# Fitting a minibinder to a Siphonobacter DUF4840 protein

How can a binder cover greasy side chains without stranding the charged and polar groups beside them? That is the problem at this site, a patchwork of strands and loops on a DUF4840 domain-containing protein from an unclassified Siphonobacter.

Target sequence: MKTLPLYKTLFTLLTLVGLFFTSCKKDDGFYINPGDTKVVVGEYSGSVSVQGKSPQATSITINDTTMILKDVPMFEIIASVIKDTNKAQDAVNKIGKQNLEIEYTSILDENKNIEFINSPKNITFDMQEDGKTKKVVVSYKTKDLPVYNTKTKNLNFDMETSQITVDGQVMNSASIKFTYTNLIKK

Starting minibinder, 68 residues: MELKLEEIRKYRVYVKLRDEDEPQVHEEKLDAEMIEQLLEVLAKRRDLVEEVVVEEDGEELVRLYFEP

Folding the sequences together gives this model.
Amino acid sequence: MKTLPLYKTLFTLLTLVGLFFTSCKKDDGFYINPGDTKVVVGEYSGSVSVQGKSPQATSITINDTTMILKDVPMFEIIASVIKDTNKAQDAVNKIGKQNLEIEYTSILDENKNIEFINSPKNITFDMQEDGKTKKVVVSYKTKDLPVYNTKTKNLNFDMETSQITVDGQVMNSASIKFTYTNLIKK
Amino acid sequence: MELKLEEIRKYRVYVKLRDEDEPQVHEEKLDAEMIEQLLEVLAKRRDLVEEVVVEEDGEELVRLYFEP
Repeated sequence: MKTLPLYKTLFTLLTLVGLFFTSCKKDDGFYINPGDTKVVVGEYSGSVSVQGKSPQATSITINDTTMILKDVPMFEIIASVIKDTNKAQDAVNKIGKQNLEIEYTSILDENKNIEFINSPKNITFDMQEDGKTKKVVVSYKTKDLPVYNTKTKNLNFDMETSQITVDGQVMNSASIKFTYTNLIKK
Repeated sequence: MELKLEEIRKYRVYVKLRDEDEPQVHEEKLDAEMIEQLLEVLAKRRDLVEEVVVEEDGEELVRLYFEP
């Protein structure tokens, strides 16, 4: 828990600016206005793959402020904490469907793509392990910004876990990767 | 709300493009991670973006000037 995260983040960003001195772009302009990007609002269907495994069907709802990832795959997350496969699957079945809300605003880039500046919320749930209830908190991040192609109406992005805690204890640091592909606006 | 450091707050963001007389003024609800992402996206476009200022409640928190 930190009280001054903004100052630390902003100082880091100042250093990053010095790394991008050259560019060969001849663009008409750059727009930052959520209203100009509202074409992303809607319902999407596509695929999610966990750790490079076979894709499974998924859906996403995007409203004016939030991307809602429905029924996020939880098995690999819980299996990273419960090593017995059967016990992990049983825990997954008992926690039910978990949705992930990602706060966003968006920016139109030079190629008529829309990038999502975003902050995923956590998923919090109680899980049973050997008769004991444990509180699990899963934090996420996107590695690169999600991108919506305005011509194909296609959304693609990667997401990964950034932290898993069980009863407040930070668990294994290995991230679990989720690849969302071919999300097409209905 | 044990995660207040990740709390979304209201900021005023000024984006000055090189070919425009007036800066764009945006009010955005952002957390620290989203501000970092925003500044990084704008920095990739420094040939178009001259300056970015981020304020909270009238207090300047960030001022970045980009060279082309």

All structures and binding outcomes here are computed, not measured in the lab. Each mutant is made from the best design so far and compared with it.

## Glu20 to Arg

Does Glu20 to Arg help or hurt?

Prediction: Neither. In this binder loop, glutamate has no steady contact, whereas arginine forms a salt bridge with target Asp27 as the pose shifts. An exposed ion pair may gain little over contact with water. The change is set aside.

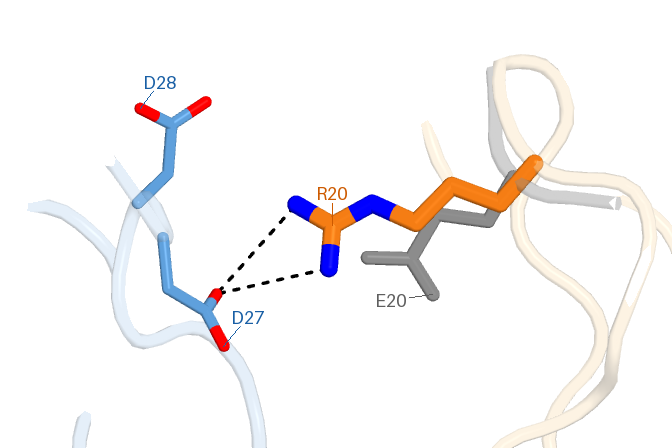
Glu20 to Arg near target Asp27 and Asp28, with the old side chain gray, the new orange and target residues blue. Throughout, dashed lines are the polar contacts of just the one model drawn; the discussion ignores those that don't recur across predictions.

## Glu20 to Arg and Asp47 to Asn

Does pairing Glu20 to Arg with Asp47 to Asn weaken or strengthen the association?

Prediction: It strengthens it. Arg20 only grazes target Asp27 and Asp28, and helix position 47 has no steady contact before or after. The binder shifts, its Arg45 gaining a salt bridge to target Glu115 while its Val41 leaves target Ile107. Since Arg20 alone makes no difference, Asn47 seems to contribute, perhaps by removing negative charge near an acidic site. Both changes are kept.

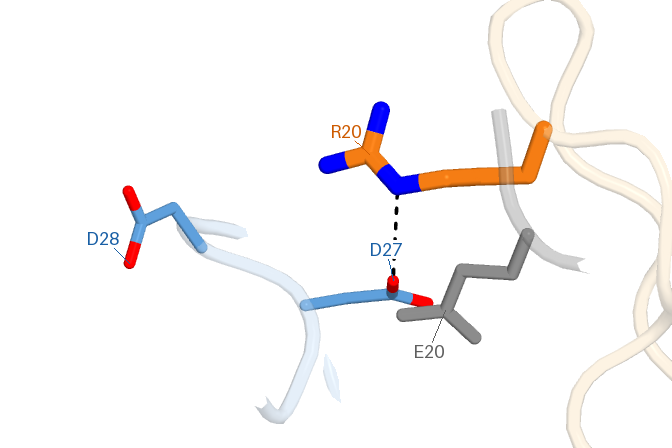
Glu20 to Arg beside target Asp27 and Asp28.

## His26 to Glu and Gln37 to Leu

Do His26 to Glu and Gln37 to Leu make a better binder?

Prediction: No, a worse one. On the binder's second strand, position 26 trades target Ile32 for Phe30 and a hydrogen bond to Thr105. In the helix, Leu37 retains target Leu145 but loses Ile117 and glutamine's hydrogen bond to the Asn118 backbone, which leucine's side chain cannot make. Either change could be responsible, and neither is kept.

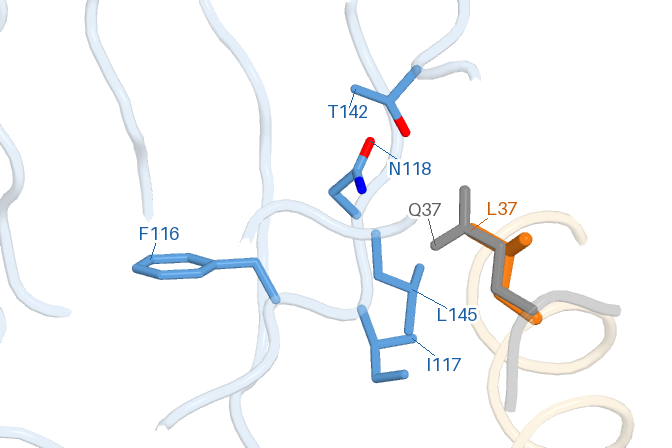
Gln37 to Leu near target Ile117, Asn118 and Leu145.

## Val15 to Ala, Gln24 to His and Met34 to Phe

Are these changes tolerated without loss of affinity?

Prediction: No, much affinity is lost, and the mutant cannot be reliably placed. Beforehand, binder Val15 brushes target Ile32, Gln24 hydrogen-bonds to the target's Phe30 backbone, and Met34 nestles against target Tyr104, Thr105 and Ile117 through Ser119. A rigid ring may fit poorly where flexible methionine sits, but no change is isolated. All are dropped.

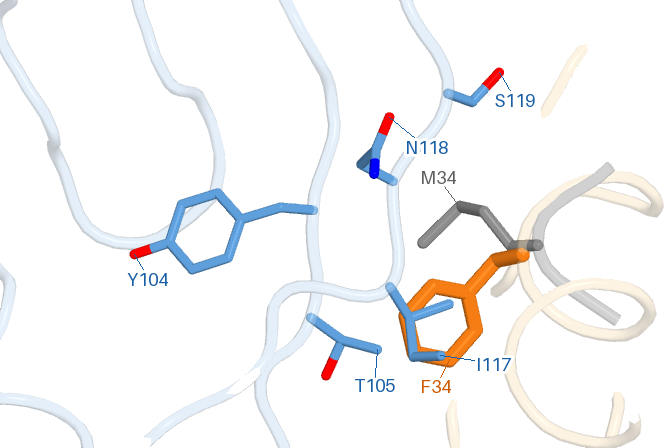
Met34 to Phe, laid onto the earlier pose, near target Tyr104, Thr105 and Ile117.

## Val41 to Lys

Does Val41 to Lys weaken the interaction?

Prediction: Yes, greatly, and no convincing pose emerges. Valine in the binder's helix rests on target Leu145. A long, charged side chain probably suits this greasy spot poorly, so valine stays.

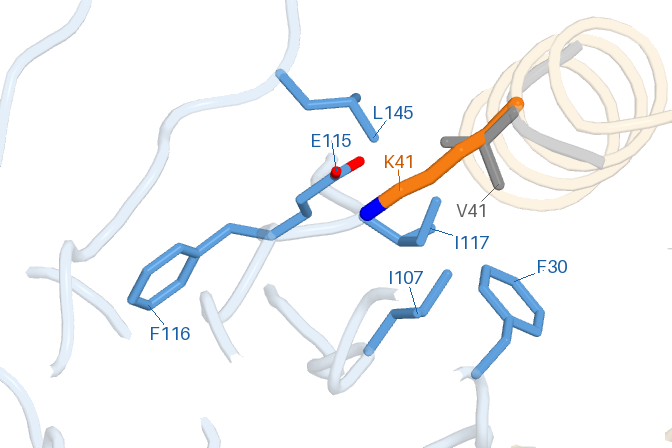
Val41 to Lys, laid onto the earlier pose, near target Ile107, Ile117 and Leu145.

## His26 to Leu

Does the His26 to Leu mutant retain less affinity than the best design so far?

Prediction: Yes, it retains less. Leucine preserves histidine's contact with target Ile32 and adds Asn33, but the pose shifts and binder Gln24 loses its hydrogen bond to the target's Phe30 backbone. Greasiness alone seems insufficient here, and histidine stays.

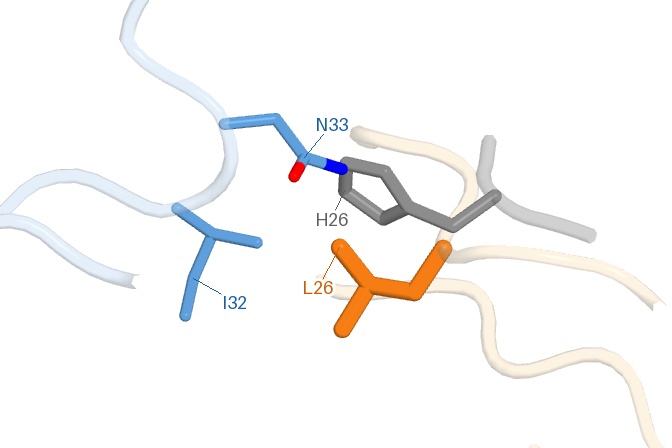
His26 to Leu beside target Ile32 and Asn33.

## His26 to Asp

Does His26 to Asp help or hurt?

Prediction: Neither. Aspartate still touches target Ile32 and adds hydrogen bonds to Asn33 and Thr105, while binder Glu28 loses its own bond to Thr105. The gains and losses may cancel, and the change is not adopted.

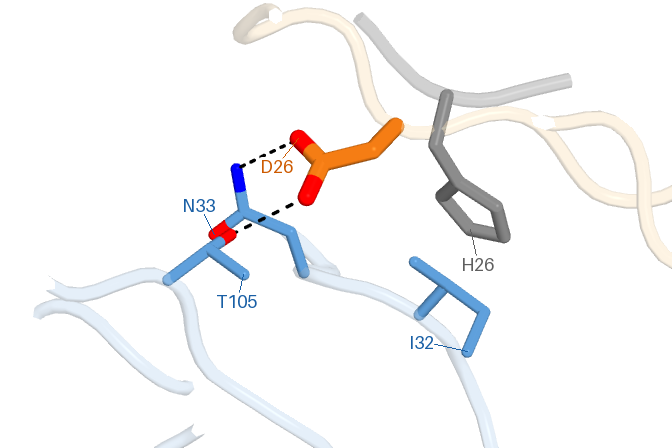
His26 to Asp with target Ile32, Asn33 and Thr105.

## Lys29 to Arg

Does Lys29 to Arg weaken or strengthen the association?

Prediction: It strengthens it. Lysine on the binder's second strand has no steady partner, but arginine forms a salt bridge with target Glu103 in a shifted pose. The charge is unchanged, so arginine's reach and broad hydrogen-bonding tip probably matter. Arg29 is carried forward.

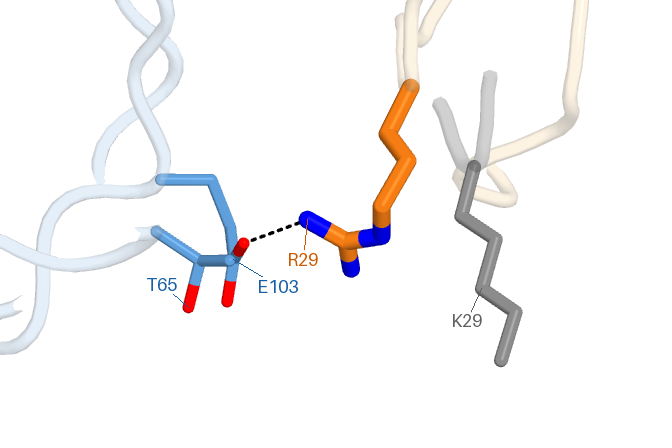
Lys29 to Arg near target Thr65 and Glu103.

## Leu17 to Lys, Gln24 to Glu and Val41 to Ala

Do these changes make a better binder?

Prediction: Yes, they do. On the binder's first strand, Leu17 only skims target Tyr31 and Ile32. Lys17 pairs with target Asp28, lies against Phe30 and hydrogen-bonds to its backbone, using both its carbon chain and its charge.

Binder Glu24 gives up glutamine's bonds to target Phe30 and Tyr31 and sits near the like-charged Asp28, while Ala41 trades target Leu145 for light contact with Ile107 and Ile117. Lys17 looks the likeliest contributor, though it is not tested alone. All three are kept.

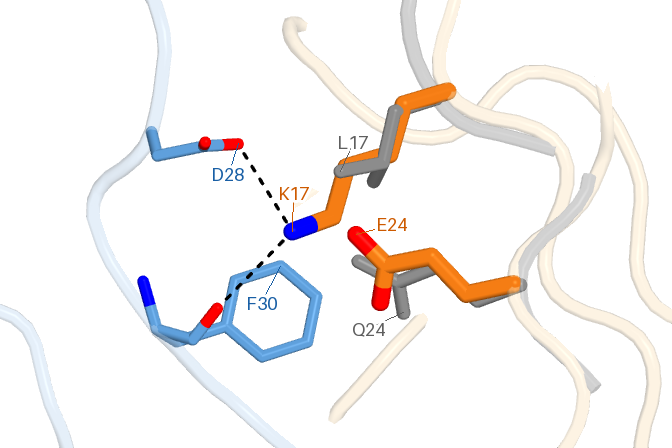
Gln24 to Glu and Leu17 to Lys near target Asp28 and Phe30.

## Lys4 to Asn and Glu28 to Ala

Are Lys4 to Asn and Glu28 to Ala tolerated without loss of affinity?

Prediction: No, affinity is lost. Binder loop position 4 has no steady contact either way. On the second strand, Glu28 lies against target Ile32 and hydrogen-bonds to Asn33 and Thr105, all of which alanine scarcely reaches. That loss is the likelier cause, and both changes are dropped.

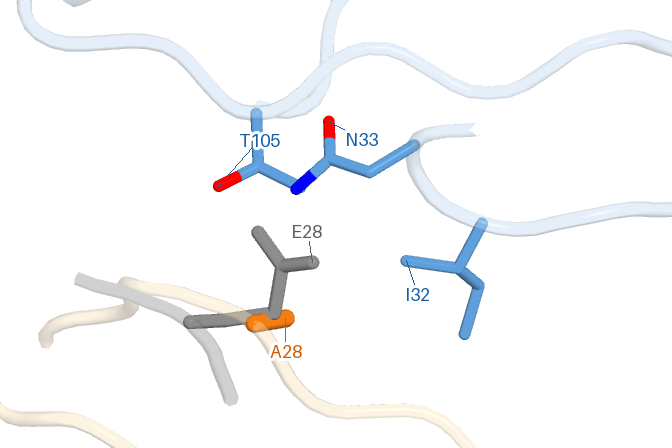
Glu28 to Ala beside target Ile32, Asn33 and Thr105.

## His26 to Asn

Does His26 to Asn weaken the interaction?

Prediction: Yes, greatly. Asparagine replaces histidine's packing on target Ile32 with a hydrogen bond to its backbone. The binder shifts, and its Glu28 loses target Asn33. These contacts do not readily explain so large a drop. Histidine stays.

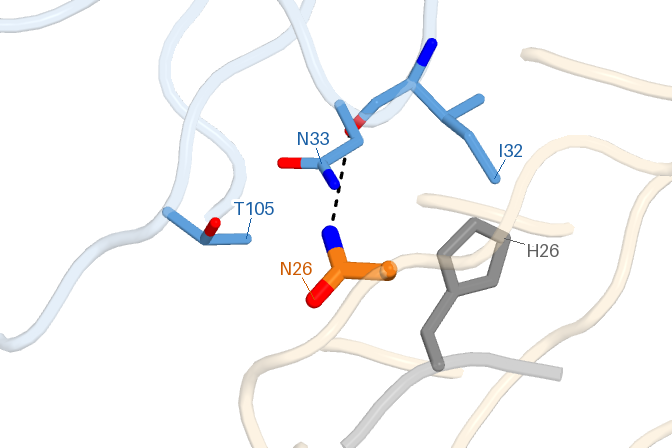
His26 to Asn near target Ile32, Asn33 and Thr105.

## His26 to Ser and Glu27 to Asp

Does this mutant retain less affinity than the best design so far?

Prediction: Yes, it retains less. Little Ser26 hardly reaches target Ile32, while Asp27, unlike the glutamate it replaces, meets target Thr105. The pose shifts, and binder Glu28 again loses target Asn33, which may contribute. Neither change is kept.

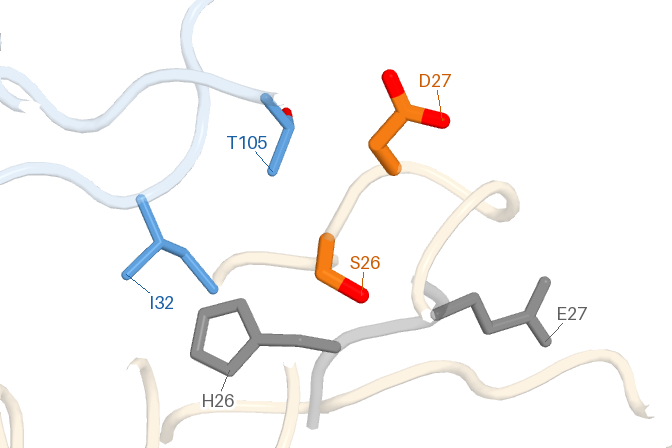
His26 to Ser and Glu27 to Asp near target Ile32 and Thr105.

## Glu28 to His, Asp31 to Tyr and Leu42 to Lys

Do these changes help or hurt?

Prediction: They hurt badly. The binder adopts a different pose, in which His28 holds none of glutamate's partners. In the adjoining loop, Tyr31 hydrogen-bonds to target Thr105 instead of Ser119, and in the helix Lys42 abandons target Phe30 for Asp144 and Leu145. The new polar contacts apparently cannot replace the old arrangement. All are discarded.

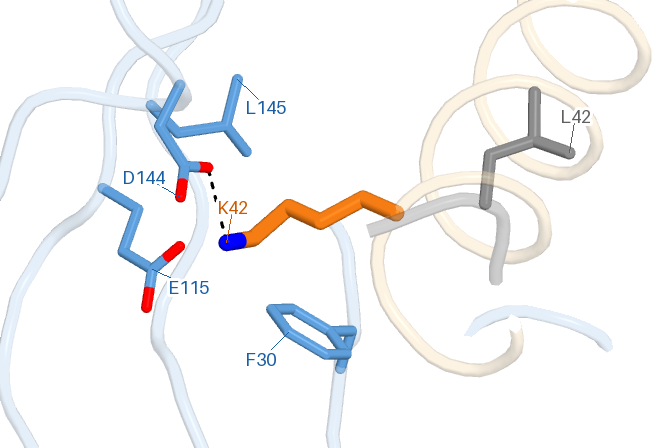
Leu42 to Lys with target Phe30, Glu115, Asp144 and Leu145.

## Asp31 to Asn

Does Asp31 to Asn weaken or strengthen the association?

Prediction: It does neither. Both side chains hydrogen-bond to target Ser119, suggesting that this binder position does not need a charge. Aspartate stays.

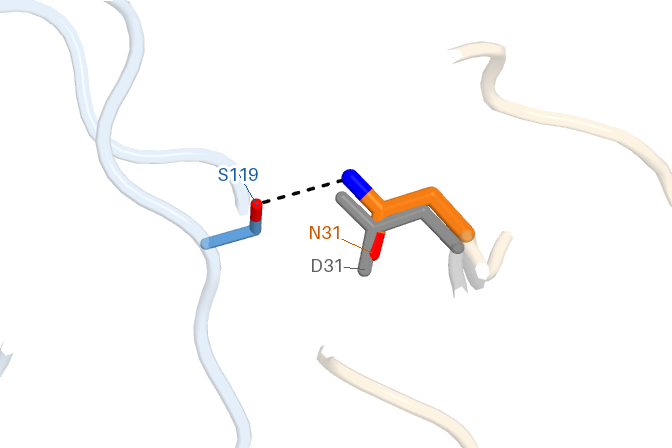
Asp31 to Asn beside target Ser119.

## Leu5 to Ile, Asp19 to Ser and His26 to Ser

Do these changes make a better binder?

Prediction: No, it is about the same. In the binder's loops, position 5 still lacks a steady contact, while Ser19 gains a hydrogen bond to target Asp28 that aspartate lacks. Ser26 loosens the contact with target Ile32. Removing an acid near that target aspartate may offset this, but the effects cannot be separated. None is adopted.

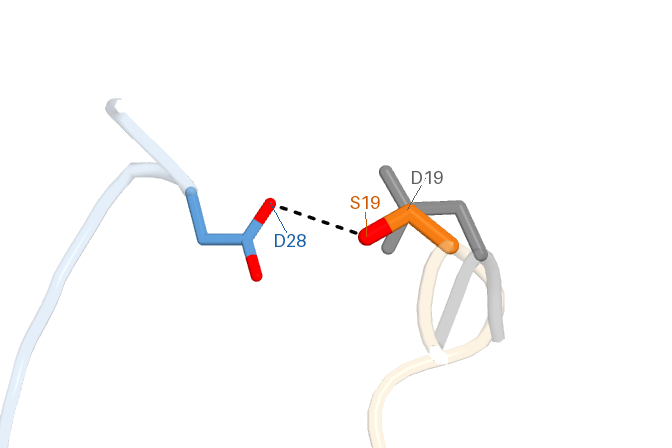
Asp19 to Ser beside target Asp28.

## Lys17 to Ile, Glu28 to Arg and Leu30 to Gln

Are these changes tolerated without loss of affinity?

Prediction: No, the loss is large, and no dependable pose remains. Binder Ile17 cannot form lysine's salt bridge with target Asp28, and Arg28 reverses the charge of a residue bonded to target Asn33 and Thr105. Binder Leu30 only brushes Thr105 before its replacement. The blame cannot be divided, and all are dropped.

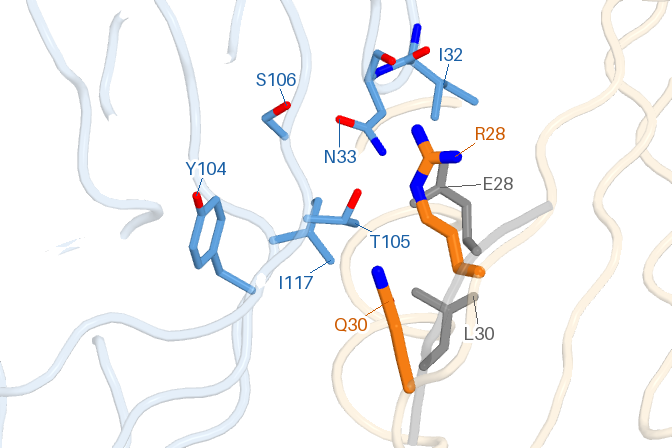
Glu28 to Arg and Leu30 to Gln, laid onto the earlier pose, near target Ile32, Asn33 and Thr105.

## What does this target want from a binder?

The best design overall carries Leu17 to Lys, Glu20 to Arg, Gln24 to Glu, Lys29 to Arg, Val41 to Ala and Asp47 to Asn. It is predicted to bind far better than the start, with a confidently modelled interface.

Final sequence: MELKLEEIRKYRVYVKKRDRDEPEVHEERLDAEMIEQLLEALAKRRNLVEEVVVEEDGEELVRLYFEP

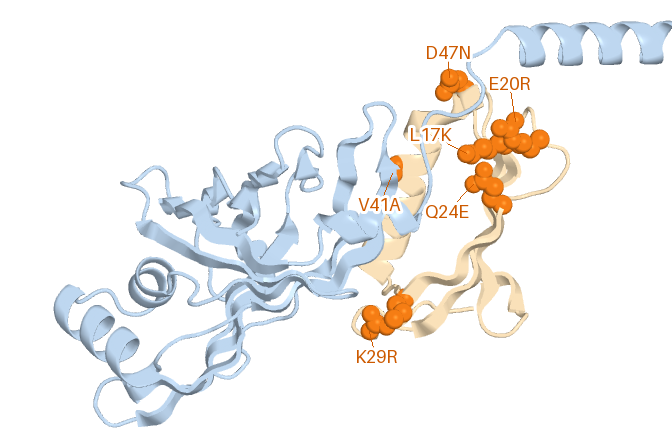
The final complex, with the target pale blue, the binder pale orange and changed side chains as orange spheres.

The predictions favor greasy side chains covering the target's hydrophobic patches: binder Met34 and Leu38 at Ile117, and binder Leu42, Leu48 and Val49 at Phe30. They also favor positive partners for its acids: binder Lys17 and Arg20 for Asp28, Arg29 for Glu103, and Arg45 for Glu110 and Glu115.

Between these, the favored design keeps hydrogen bonds from binder Glu28 to target Asn33 and Thr105, from Gln37 to the target's Asn118 backbone, and from Asp31 to target Ser119, where asparagine also serves. No replacement tried improves on binder His26 against target Ile32.

The predictions argue against lysine at binder position 41, where small nonpolar residues fit, and against leucine or asparagine at 26. Every mutant replacing binder Glu28, Met34, Gln37 or Leu42 also fares worse, though always alongside other changes.